Antibody substitutions against the sulfurtransferase TusA

The antibody Fv studied here covers a patch of alphaproteobacterial TusA where a leucine-rich loop meets helices carrying both nonpolar and charged side chains. All structures and binding effects described are computed predictions, not measurements.

Target sequence: MWTKCNIAASSSDMEHDDTLDAVGLLCPLPVLKARKRLKSLQTGQVLRMVASDPAAQIDVPHFCTEADHTFLGTDESDENTVYYIQKN

Starting antibody: VH: QVQLQQSGPRLVRPSQTLSLTCAISGDSVSREGFAWSWIRQSPSRGLEWLGRTLYDDEWYNDYAVSVKSRITVNPDTSRNQFTLQLNSVTPEDTALYYCARTSLLRHLLPERNPAYWGQGTLVTVSS VL: QSALTQPASVSGSPGQSITISCTGTSSDPVFIARVNWYQQHPDKAPKVLLYEVSKRPSGVSSRFSGSKSGNTASLTISGLQAEDQADYHCSSLLSRNDLVFGGGTKLTVL

The predicted pose of the binder on its target:
Amino acid sequence: MWTKCNIAASSSDMEHDDTLDAVGLLCPLPVLKARKRLKSLQTGQVLRMVASDPAAQIDVPHFCTEADHTFLGTDESDENTVYYIQKN
Amino acid sequence: QVQLQQSGPRLVRPSQTLSLTCAISGDSVSREGFAWSWIRQSPSRGLEWLGRTLYDDEWYNDYAVSVKSRITVNPDTSRNQFTLQLNSVTPEDTALYYCARTSLLRHLLPERNPAYWGQGTLVTVSS
Amino acid sequence: QSALTQPASVSGSPGQSITISCTGTSSDPVFIARVNWYQQHPDKAPKVLLYEVSKRPSGVSSRFSGSKSGNTASLTISGLQAEDQADYHCSSLLSRNDLVFGGGTKLTVL
């Protein structure tokens, strides 16, 4: 099933319940901000975080394992990567 | 201007605790967007990052795996400083120790030198 | 035993260009993309020259440039000057709690 905002990008733009802008933040700040934002979400909801630090590709999966959340995947743009984190 | 001034003993006996202090002027140890680290340098190991403390709504600490069982880094907001404690030292802990501030805000890196370093403290661990 | 390997020394004459390599044992592209470079003169603390491979802090000369290819990052110093004689270190993040440095490279200006 396709929405009009994802027709060109196919299924890479995952459904989410909240968005966090972490562009310009260096690790560990993106996951520290994500930790706080996830506290305000309900179990099963998905946080979409945009980050520019390449180290977040290491830090986010580690955070999800340590905090017992589900790392759903990424989507890429120029300098930025989008991370999808499901609250458990 | 941010300045980091180190203090602490230069000789420590094996099995004792190495304690160093880094006093901060021109900035606050609790300022968000920055991390406060200890790094050491020896001829045999080169530069080694040991650990850091940072404030982001709460205090967070991270330590290198090689020293994690022996190290504590503590902020002290009342004195605007942070300390290194390294327990159960051996002669292999002999090194030049530095404290450093690193920006966690990318836009500040090009304008403010990404790290400020203390002057260094040579610590010898020997009987 | 370092996860980053640098040559022990390099040399060059004033005006020449030199390159210092920093090769990772990890094939993870993120590991190389995070490489920072430091300059250290005798009896002084290291100073950041480059971050994220090629990005230059304010106040660092454009004679210093960085690049990467595969699992190797490179620092290039063009127009070599006598004051460039120093030790040069690379660093990266092996895991969240494991920041690593290369062994260092001594640059001699002839």
């Amino acid at each position: 099933m396709w929405t009009k905002c994802n027709i060109a990008a196919s299924s890479s733009d995952m459904e989410h319940d909240d968005t966090l802008d972490a562009v310009g933040l260096l690790c560990p700040l993106p996951v520290l901000k994500a930790r706080k934002r996830l506290k305000s979400l309900q179990t099963g909801q998905v946080l979409r975080m945009v980050a520019s630090d390449p180290a977040a590709q290491i830090d986010v999966p580690h955070f999800c394992t340590e905090a017992d959340h589900t790392f759903l995947g990424t989507d890429e743009s120029d300098e930025n990567t989008v991370y999808y984190i499901q609250k458990n | 201007q941010v300045q980091l001034q180190q203090s602490g003993p230069r000789l420590v006996r094996p099995s004792q605790t190495l304690s160093l202090t880094c006093a901060i002027s021109g900035d606050s140890v609790s300022r968000e967007g920055f991390a406060w680290s200890w790094i050491r340098q020896s001829p045999s190991r080169g530069l080694e990052w040991l650990g850091r403390t940072l404030y982001d709504d709460e205090w967070y600490n991270d330590y290198a795996v090689s020293v994690k069982s022996r190290i504590t880094v503590n902020p002290d907001t009342s004195r605007n400083q942070f300390t290194l404690q390294l327990n159960s030292v051996t002669p292999e802990d002999t090194a030049l120790y530095y404290c450093a501030r690193t920006s966690l805000l990318r836009h500040l890196l090009p304008e403010r030198n990404p790290a400020y370093w203390g002057q260094g403290t040579l610590v010898t661990v020997s009987s | 035993q370092s996860a980053l390997t640098q040559p022990a020394s390099v040399s060059g004459s004033p005006g020449q260009s030199i390159t210092i390599s920093c090769t990772g044992t990890s094939s993870d592209p993120v590991f190389i993309a995070r490489v920072n470079w430091y300059q250290q003169h005798p009896d002084k603390a290291p100073k950041v020259l480059l971050y994220e491979v090629s990005k230059r802090p304010s106040g660092v000369s454009s004679r210093f440039s960085g690049s990467k290819s595969g699992n190797t990052a490179s620092l290039t110093i063009s127009g070599l000057q006598a004051e460039d004689q120093a030790d040069y270190h690379c660093s990266s993040l092996l895991s969240r709690n494991d920041l690593v440095f290369g062994g260092g490279t001594k640059l001699t200006v002839l």

Residues are numbered sequentially along each chain, not by an antibody scheme. Each mutant is built on the best design so far, initially the starting antibody.

Q: Heavy-chain Leu54 rests on target Pro28, and light-chain Ala33 on target Pro54. Should I prioritize Leu54Trp with Ala33Ser?

A: No, predicted binding falls sharply. No reliable bound structure emerges. Tryptophan may be too bulky here, but either substitution could be responsible.

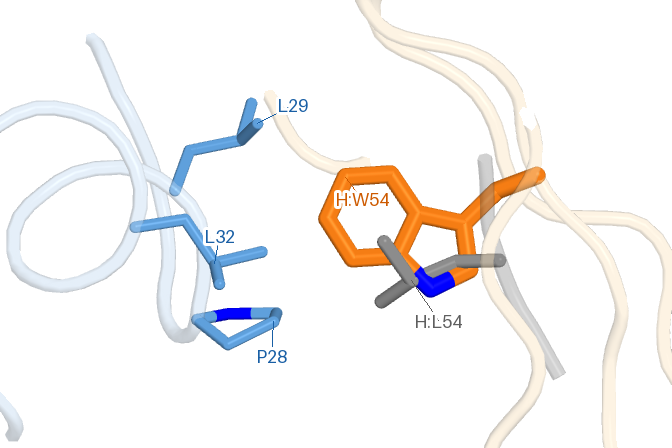
Heavy-chain Leu54Trp near target Pro28, Leu29 and Leu32, with the old side chain gray, the new one orange and target residues blue. These views use one predicted model apiece and draw its polar contacts as dashes; the text counts only contacts that most of the models share.

Q: Light-chain Arg96 forms a salt bridge with target Asp59, touches His62 and lies near the like-charged Arg35. How does Arg96Glu compare?

A: Its predicted affinity falls short. Glutamate contacts target Val31 and Asp59, with a backbone hydrogen bond to the latter, but repulsion from Asp59 and Glu66 probably outweighs this.

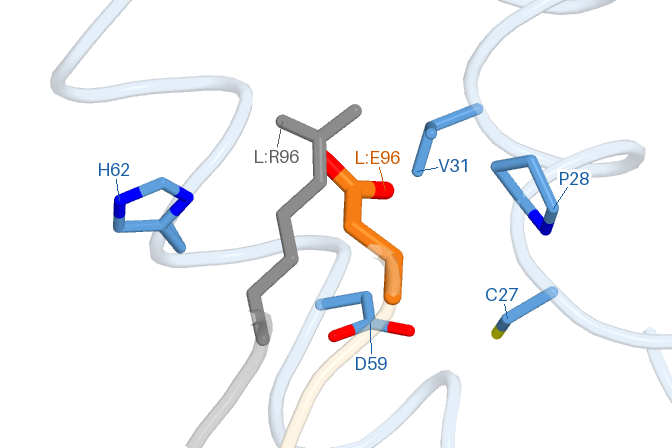
Light-chain Arg96Glu near target Val31, Asp59 and His62.

Q: Heavy-chain Arg106 lies against target Gly24 and Leu26, sharing a backbone hydrogen bond with Gly24, while heavy-chain Leu109 grazes Leu26. Would Arg106Tyr with Leu109Ile bind better or worse?

A: Worse, by prediction. Tyrosine keeps the packing but loses the hydrogen bond, isoleucine makes no lasting contact, and light-chain Arg96 stops packing against target Asp59. The missing bond may contribute, though neither substitution is isolated.

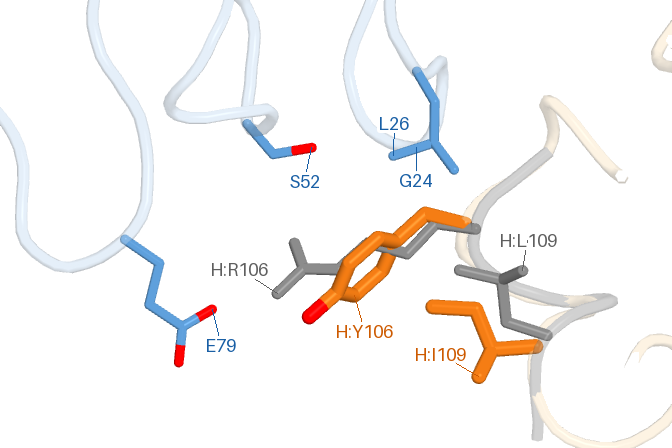
Heavy-chain Arg106Tyr and Leu109Ile with target Gly24 and Leu26.

Q: Is heavy-chain Arg106Asn, at that same contact with target Gly24 and Leu26, worth prioritizing?

A: Not particularly; expected binding is about the same, so arginine stays. Asparagine retains both the packing and the hydrogen bond, suggesting that backbone placement matters more here than charge.

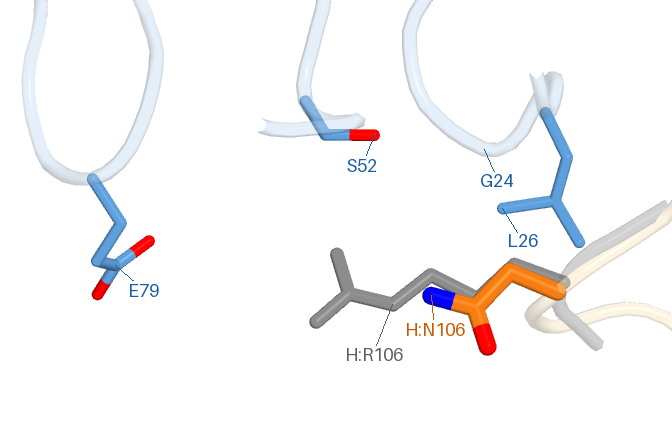
Heavy-chain Arg106Asn beside target Gly24 and Leu26.

Q: Heavy-chain Leu104 touches target Pro28 and Leu29 and bonds backbone to backbone with Leu26. How does Leu104Phe fare alongside light-chain Arg96Ser, which replaces the partner of target Asp59?

A: It falls far short in computed affinity, with no dependable pose. Crowding by the ring or loss of the salt bridge could be to blame.

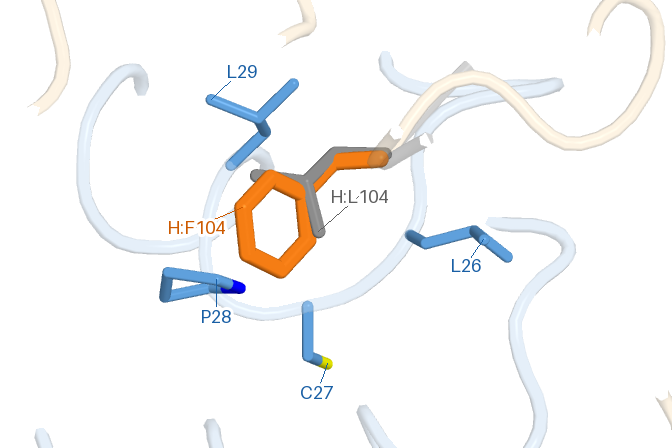
Heavy-chain Leu104Phe near target Leu26, Pro28 and Leu29.

Q: Light-chain Val30 contacts target Pro54 and Ile58, while light-chain Phe31 has no consistent partner. Would Val30Ile with Phe31Tyr strengthen or weaken binding?

A: It is predicted to strengthen binding, and both substitutions carry forward. Isoleucine meets target Gln57 and Ile58, and tyrosine also reaches Ile58. Fuller coverage of that nonpolar side chain plausibly helps, although light-chain Arg96 loses its packing against target Asp59.

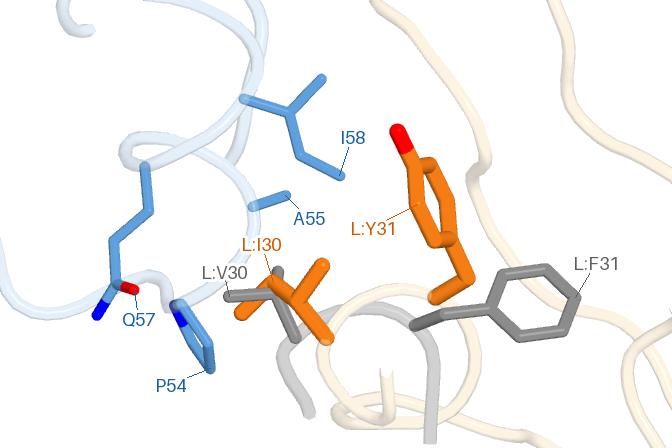
Light-chain Val30Ile and Phe31Tyr near target Pro54, Gln57 and Ile58.

Q: Light-chain Ala33 now only brushes target Pro54. Should Ala33Glu be a priority?

A: No, modelled binding drops. Glutamate makes the same glancing contact, so the contacts do not explain the loss.

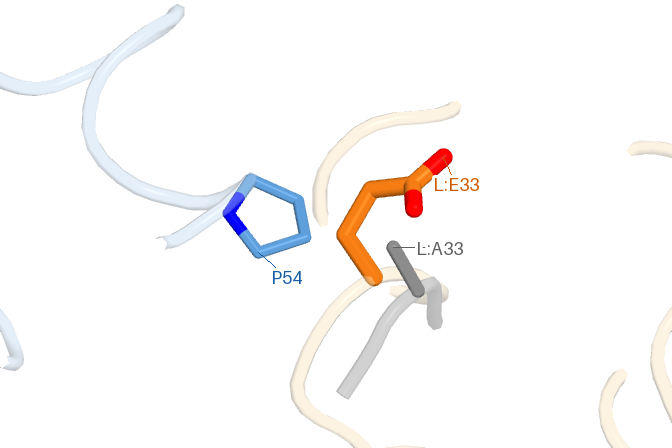
Light-chain Ala33Glu beside target Pro54.

Q: Heavy-chain Leu104 still covers target Pro28 and Leu29, and light-chain Arg96 now pairs with target Glu66. How does Leu104Gln with Arg96Lys compare with the best design so far?

A: It trails in predicted affinity. Glutamine keeps the backbone bond and the contact with target Leu29 but leaves Pro28. Lysine trades the salt bridge for a backbone hydrogen bond to target Asp59. Added polarity on a nonpolar patch and the lost charge pair are both plausible causes.

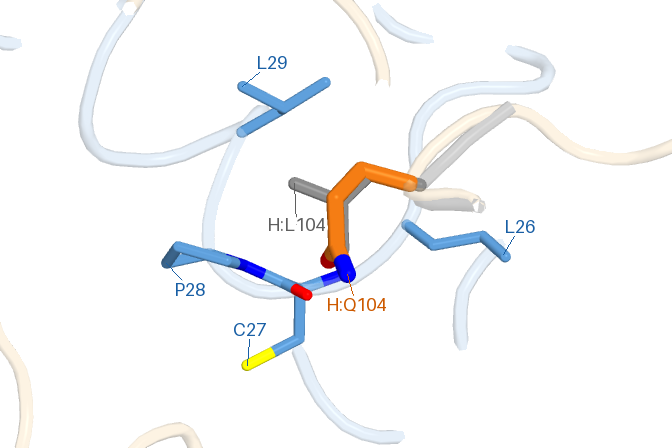
Heavy-chain Leu104Gln near target Leu26, Pro28 and Leu29.

Q: Heavy-chain Leu54 sits on target Pro28, and heavy-chain Ser103 skims target Leu26. Would Leu54Phe with Ser103Ala bind better or worse?

A: Neither; the prediction is about level, and the pair is not kept. Phenylalanine adds target Leu32, while alanine still only skims Leu26. Losses elsewhere, including heavy-chain Leu104 against target Pro28, may offset the gains.

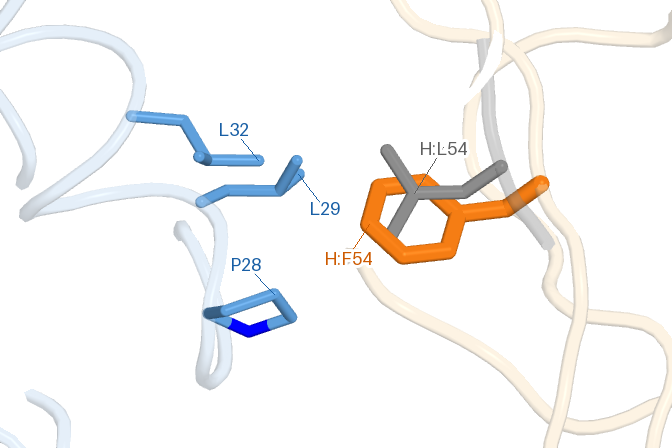
Heavy-chain Leu54Phe near target Pro28, Leu29 and Leu32.

Q: Heavy-chain Leu105 makes only faint contact with target Gly24, Leu25, Leu26 and Leu29. Should I prioritize Leu105Gln?

A: There is no particular reason to; computed binding hardly moves, so leucine stays. Glutamine settles against target Leu25, while target Leu26 exchanges contact with heavy-chain Arg106 for light-chain Arg34, perhaps an even trade.

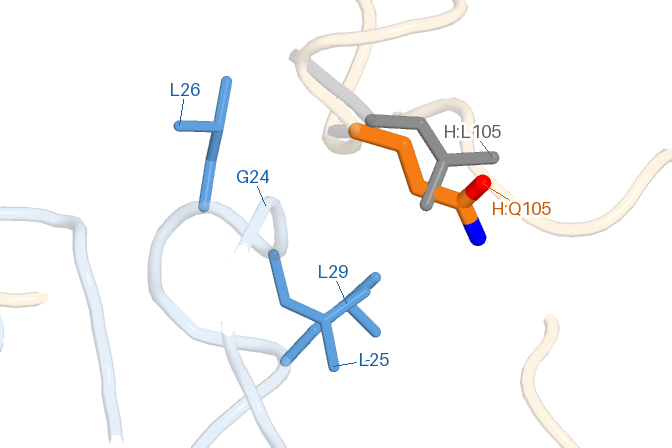
Heavy-chain Leu105Gln near target Gly24, Leu25 and Leu26.

Q: Heavy-chain Arg52 leans on target Pro28, and light-chain Arg96 pairs with target Glu66 near Arg35. How does Arg52Trp with Arg96Tyr compare?

A: Its predicted affinity is far lower. Tryptophan still meets Pro28, and tyrosine touches target Val31 and hydrogen-bonds to Arg35 and Asp59. However, the salt bridge disappears and light-chain Ile30 leaves target Gln57. These losses, or the bulk of the rings, may outweigh the new contacts.

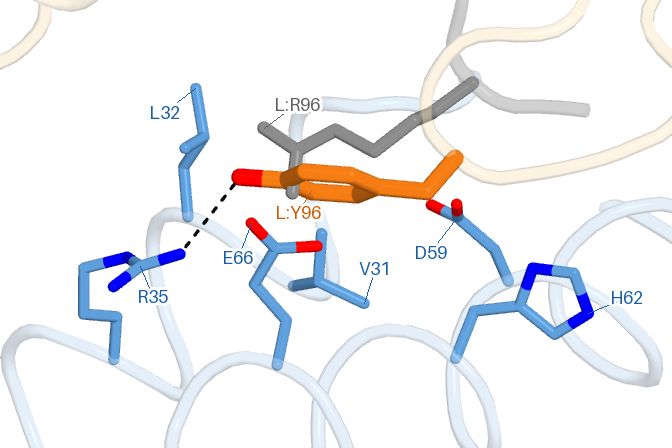
Light-chain Arg96Tyr near target Val31, Arg35, Asp59 and Glu66.

Q: Light-chain Ile30 touches target Gln57 and Ile58, while light-chain Asn97 has no stable contact. Would Ile30Val with Asn97His help or hurt?

A: Neither; expected binding is similar, and the mutant is not carried forward. Valine keeps both contacts, and histidine hydrogen-bonds to target Glu66. This hints that light-chain Tyr31 matters more than Ile30, though histidine could be masking a loss.

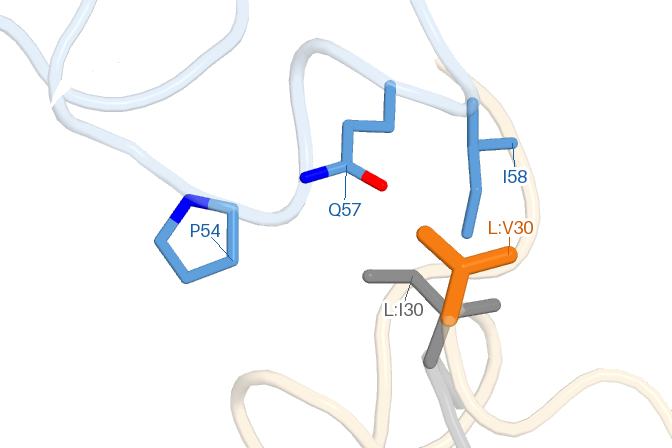
Light-chain Ile30Val near target Pro54, Gln57 and Ile58.

Q: Does heavy-chain Leu104Lys, replacing the leucine over target Pro28 and Leu29, deserve priority?

A: No, predicted binding falls steeply, and the antibody cannot be placed with confidence. Burying a charge on this nonpolar patch, near target Lys33, is probably costly.

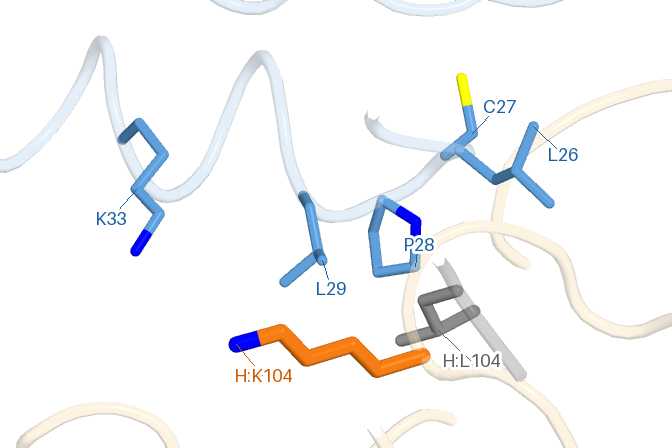
Heavy-chain Leu104Lys, laid onto the earlier design's pose, near target Pro28, Leu29 and Lys33.

Q: Heavy-chain Leu105 remains loosely set against the target loop around Leu25. How does Leu105Asn compare?

A: It outperforms the best design so far in predicted affinity and takes its place. Asparagine rests on target Leu25. Target Leu26 gains packing from heavy-chain Leu104 and light-chain Arg34 but loses heavy-chain Arg106, and Leu104 leaves target Pro28. The short amide may let the loop settle better, though glutamine's similar contacts leave the difference partly unexplained.

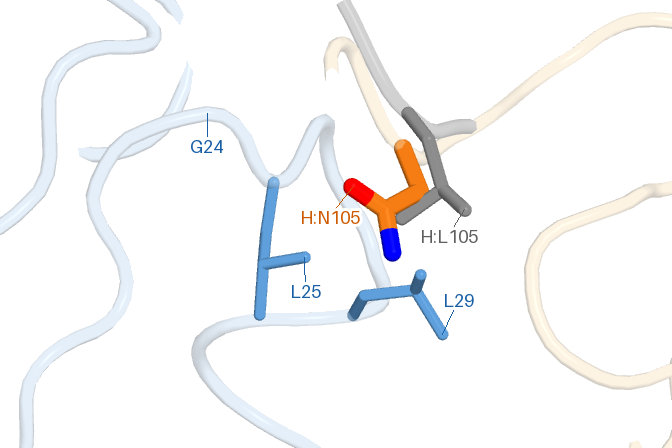
Heavy-chain Leu105Asn near target Gly24, Leu25 and Leu29.

Q: Heavy-chain Leu54 still touches target Pro28. Would Leu54Phe alone now bind better or worse?

A: Worse, as modelled. The ring again reaches target Leu32, but heavy-chain Arg52 and Leu104 lose their packing against target Pro28 and Leu26, respectively. Extra bulk seems to disturb neighbors. The earlier level result may reflect the different residues at heavy-chain positions 103 and 105.

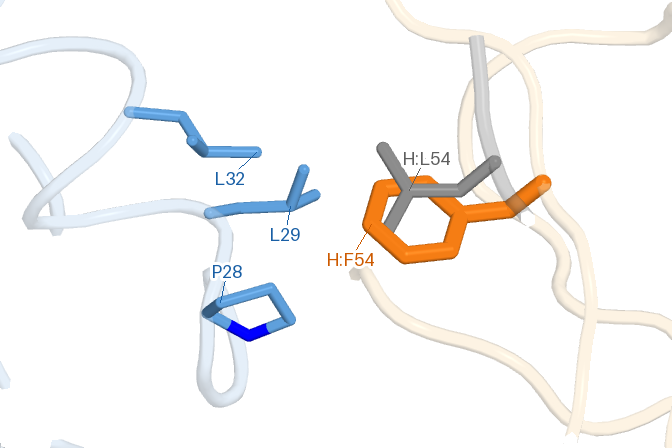
Heavy-chain Leu54Phe beside target Pro28, Leu29 and Leu32.

Q: Heavy-chain Asp56 touches target Leu29, forms salt bridges with Lys33 and Lys36, and has a backbone hydrogen bond to Lys36. Should I prioritize Asp56Lys?

A: No, expected binding is much weaker, and no trustworthy complex emerges. Reversing the charge likely turns attraction to both lysines into repulsion.

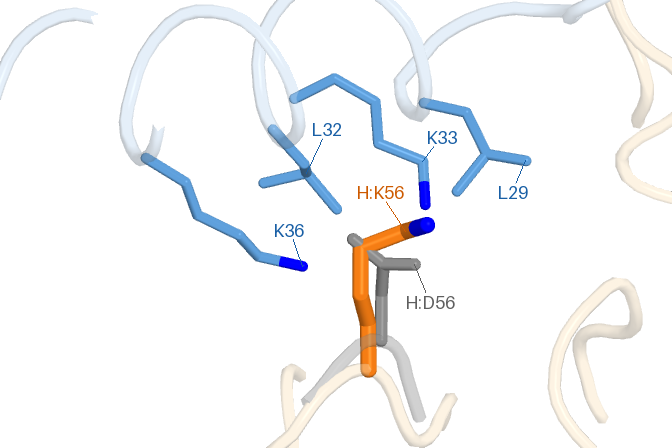
Heavy-chain Asp56Lys, laid onto the earlier design's pose, near target Leu29, Lys33 and Lys36.

The best design overall carries light-chain Val30Ile and Phe31Tyr with heavy-chain Leu105Asn. It is predicted to bind far better than the starting antibody, through a confidently modelled interface.

Final antibody: VH: QVQLQQSGPRLVRPSQTLSLTCAISGDSVSREGFAWSWIRQSPSRGLEWLGRTLYDDEWYNDYAVSVKSRITVNPDTSRNQFTLQLNSVTPEDTALYYCARTSLNRHLLPERNPAYWGQGTLVTVSS VL: QSALTQPASVSGSPGQSITISCTGTSSDPIYIARVNWYQQHPDKAPKVLLYEVSKRPSGVSSRFSGSKSGNTASLTISGLQAEDQADYHCSSLLSRNDLVFGGGTKLTVL

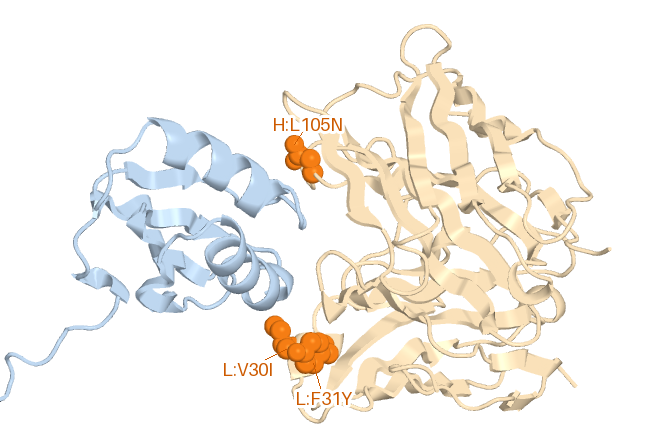
The whole final complex, with the target pale blue, the antibody pale orange and side chains that differ from the start as orange spheres.

Along the target stretch from Gly24 to Leu29, the predictions favor backbone hydrogen bonds from heavy-chain positions 104 and 106, with leucine at 104, asparagine at 105, and arginine or asparagine at 106. Heavy-chain Arg52 and Leu54 cover target Pro28. Target Ile58 suits light-chain Tyr31 beside a branched nonpolar residue at position 30.

Around this core, they favor complementary charges: heavy-chain Asp56 and Asp57 facing the target's Lys33 and Lys36 patch, and light-chain Arg34 facing target Asp53, although only Asp56 is tested by substitution. Light-chain Arg96 also seems worth keeping. It ends up touching only target Pro28, yet every mutant replacing it fares worse, usually with a second substitution present.

The predictions disfavor lysine at heavy-chain 56 or 104 and glutamate at light-chain 33 or 96. Less firmly, since most evidence comes from paired substitutions, they also disfavor large aromatic rings at heavy-chain 52, 54, 104 and 106.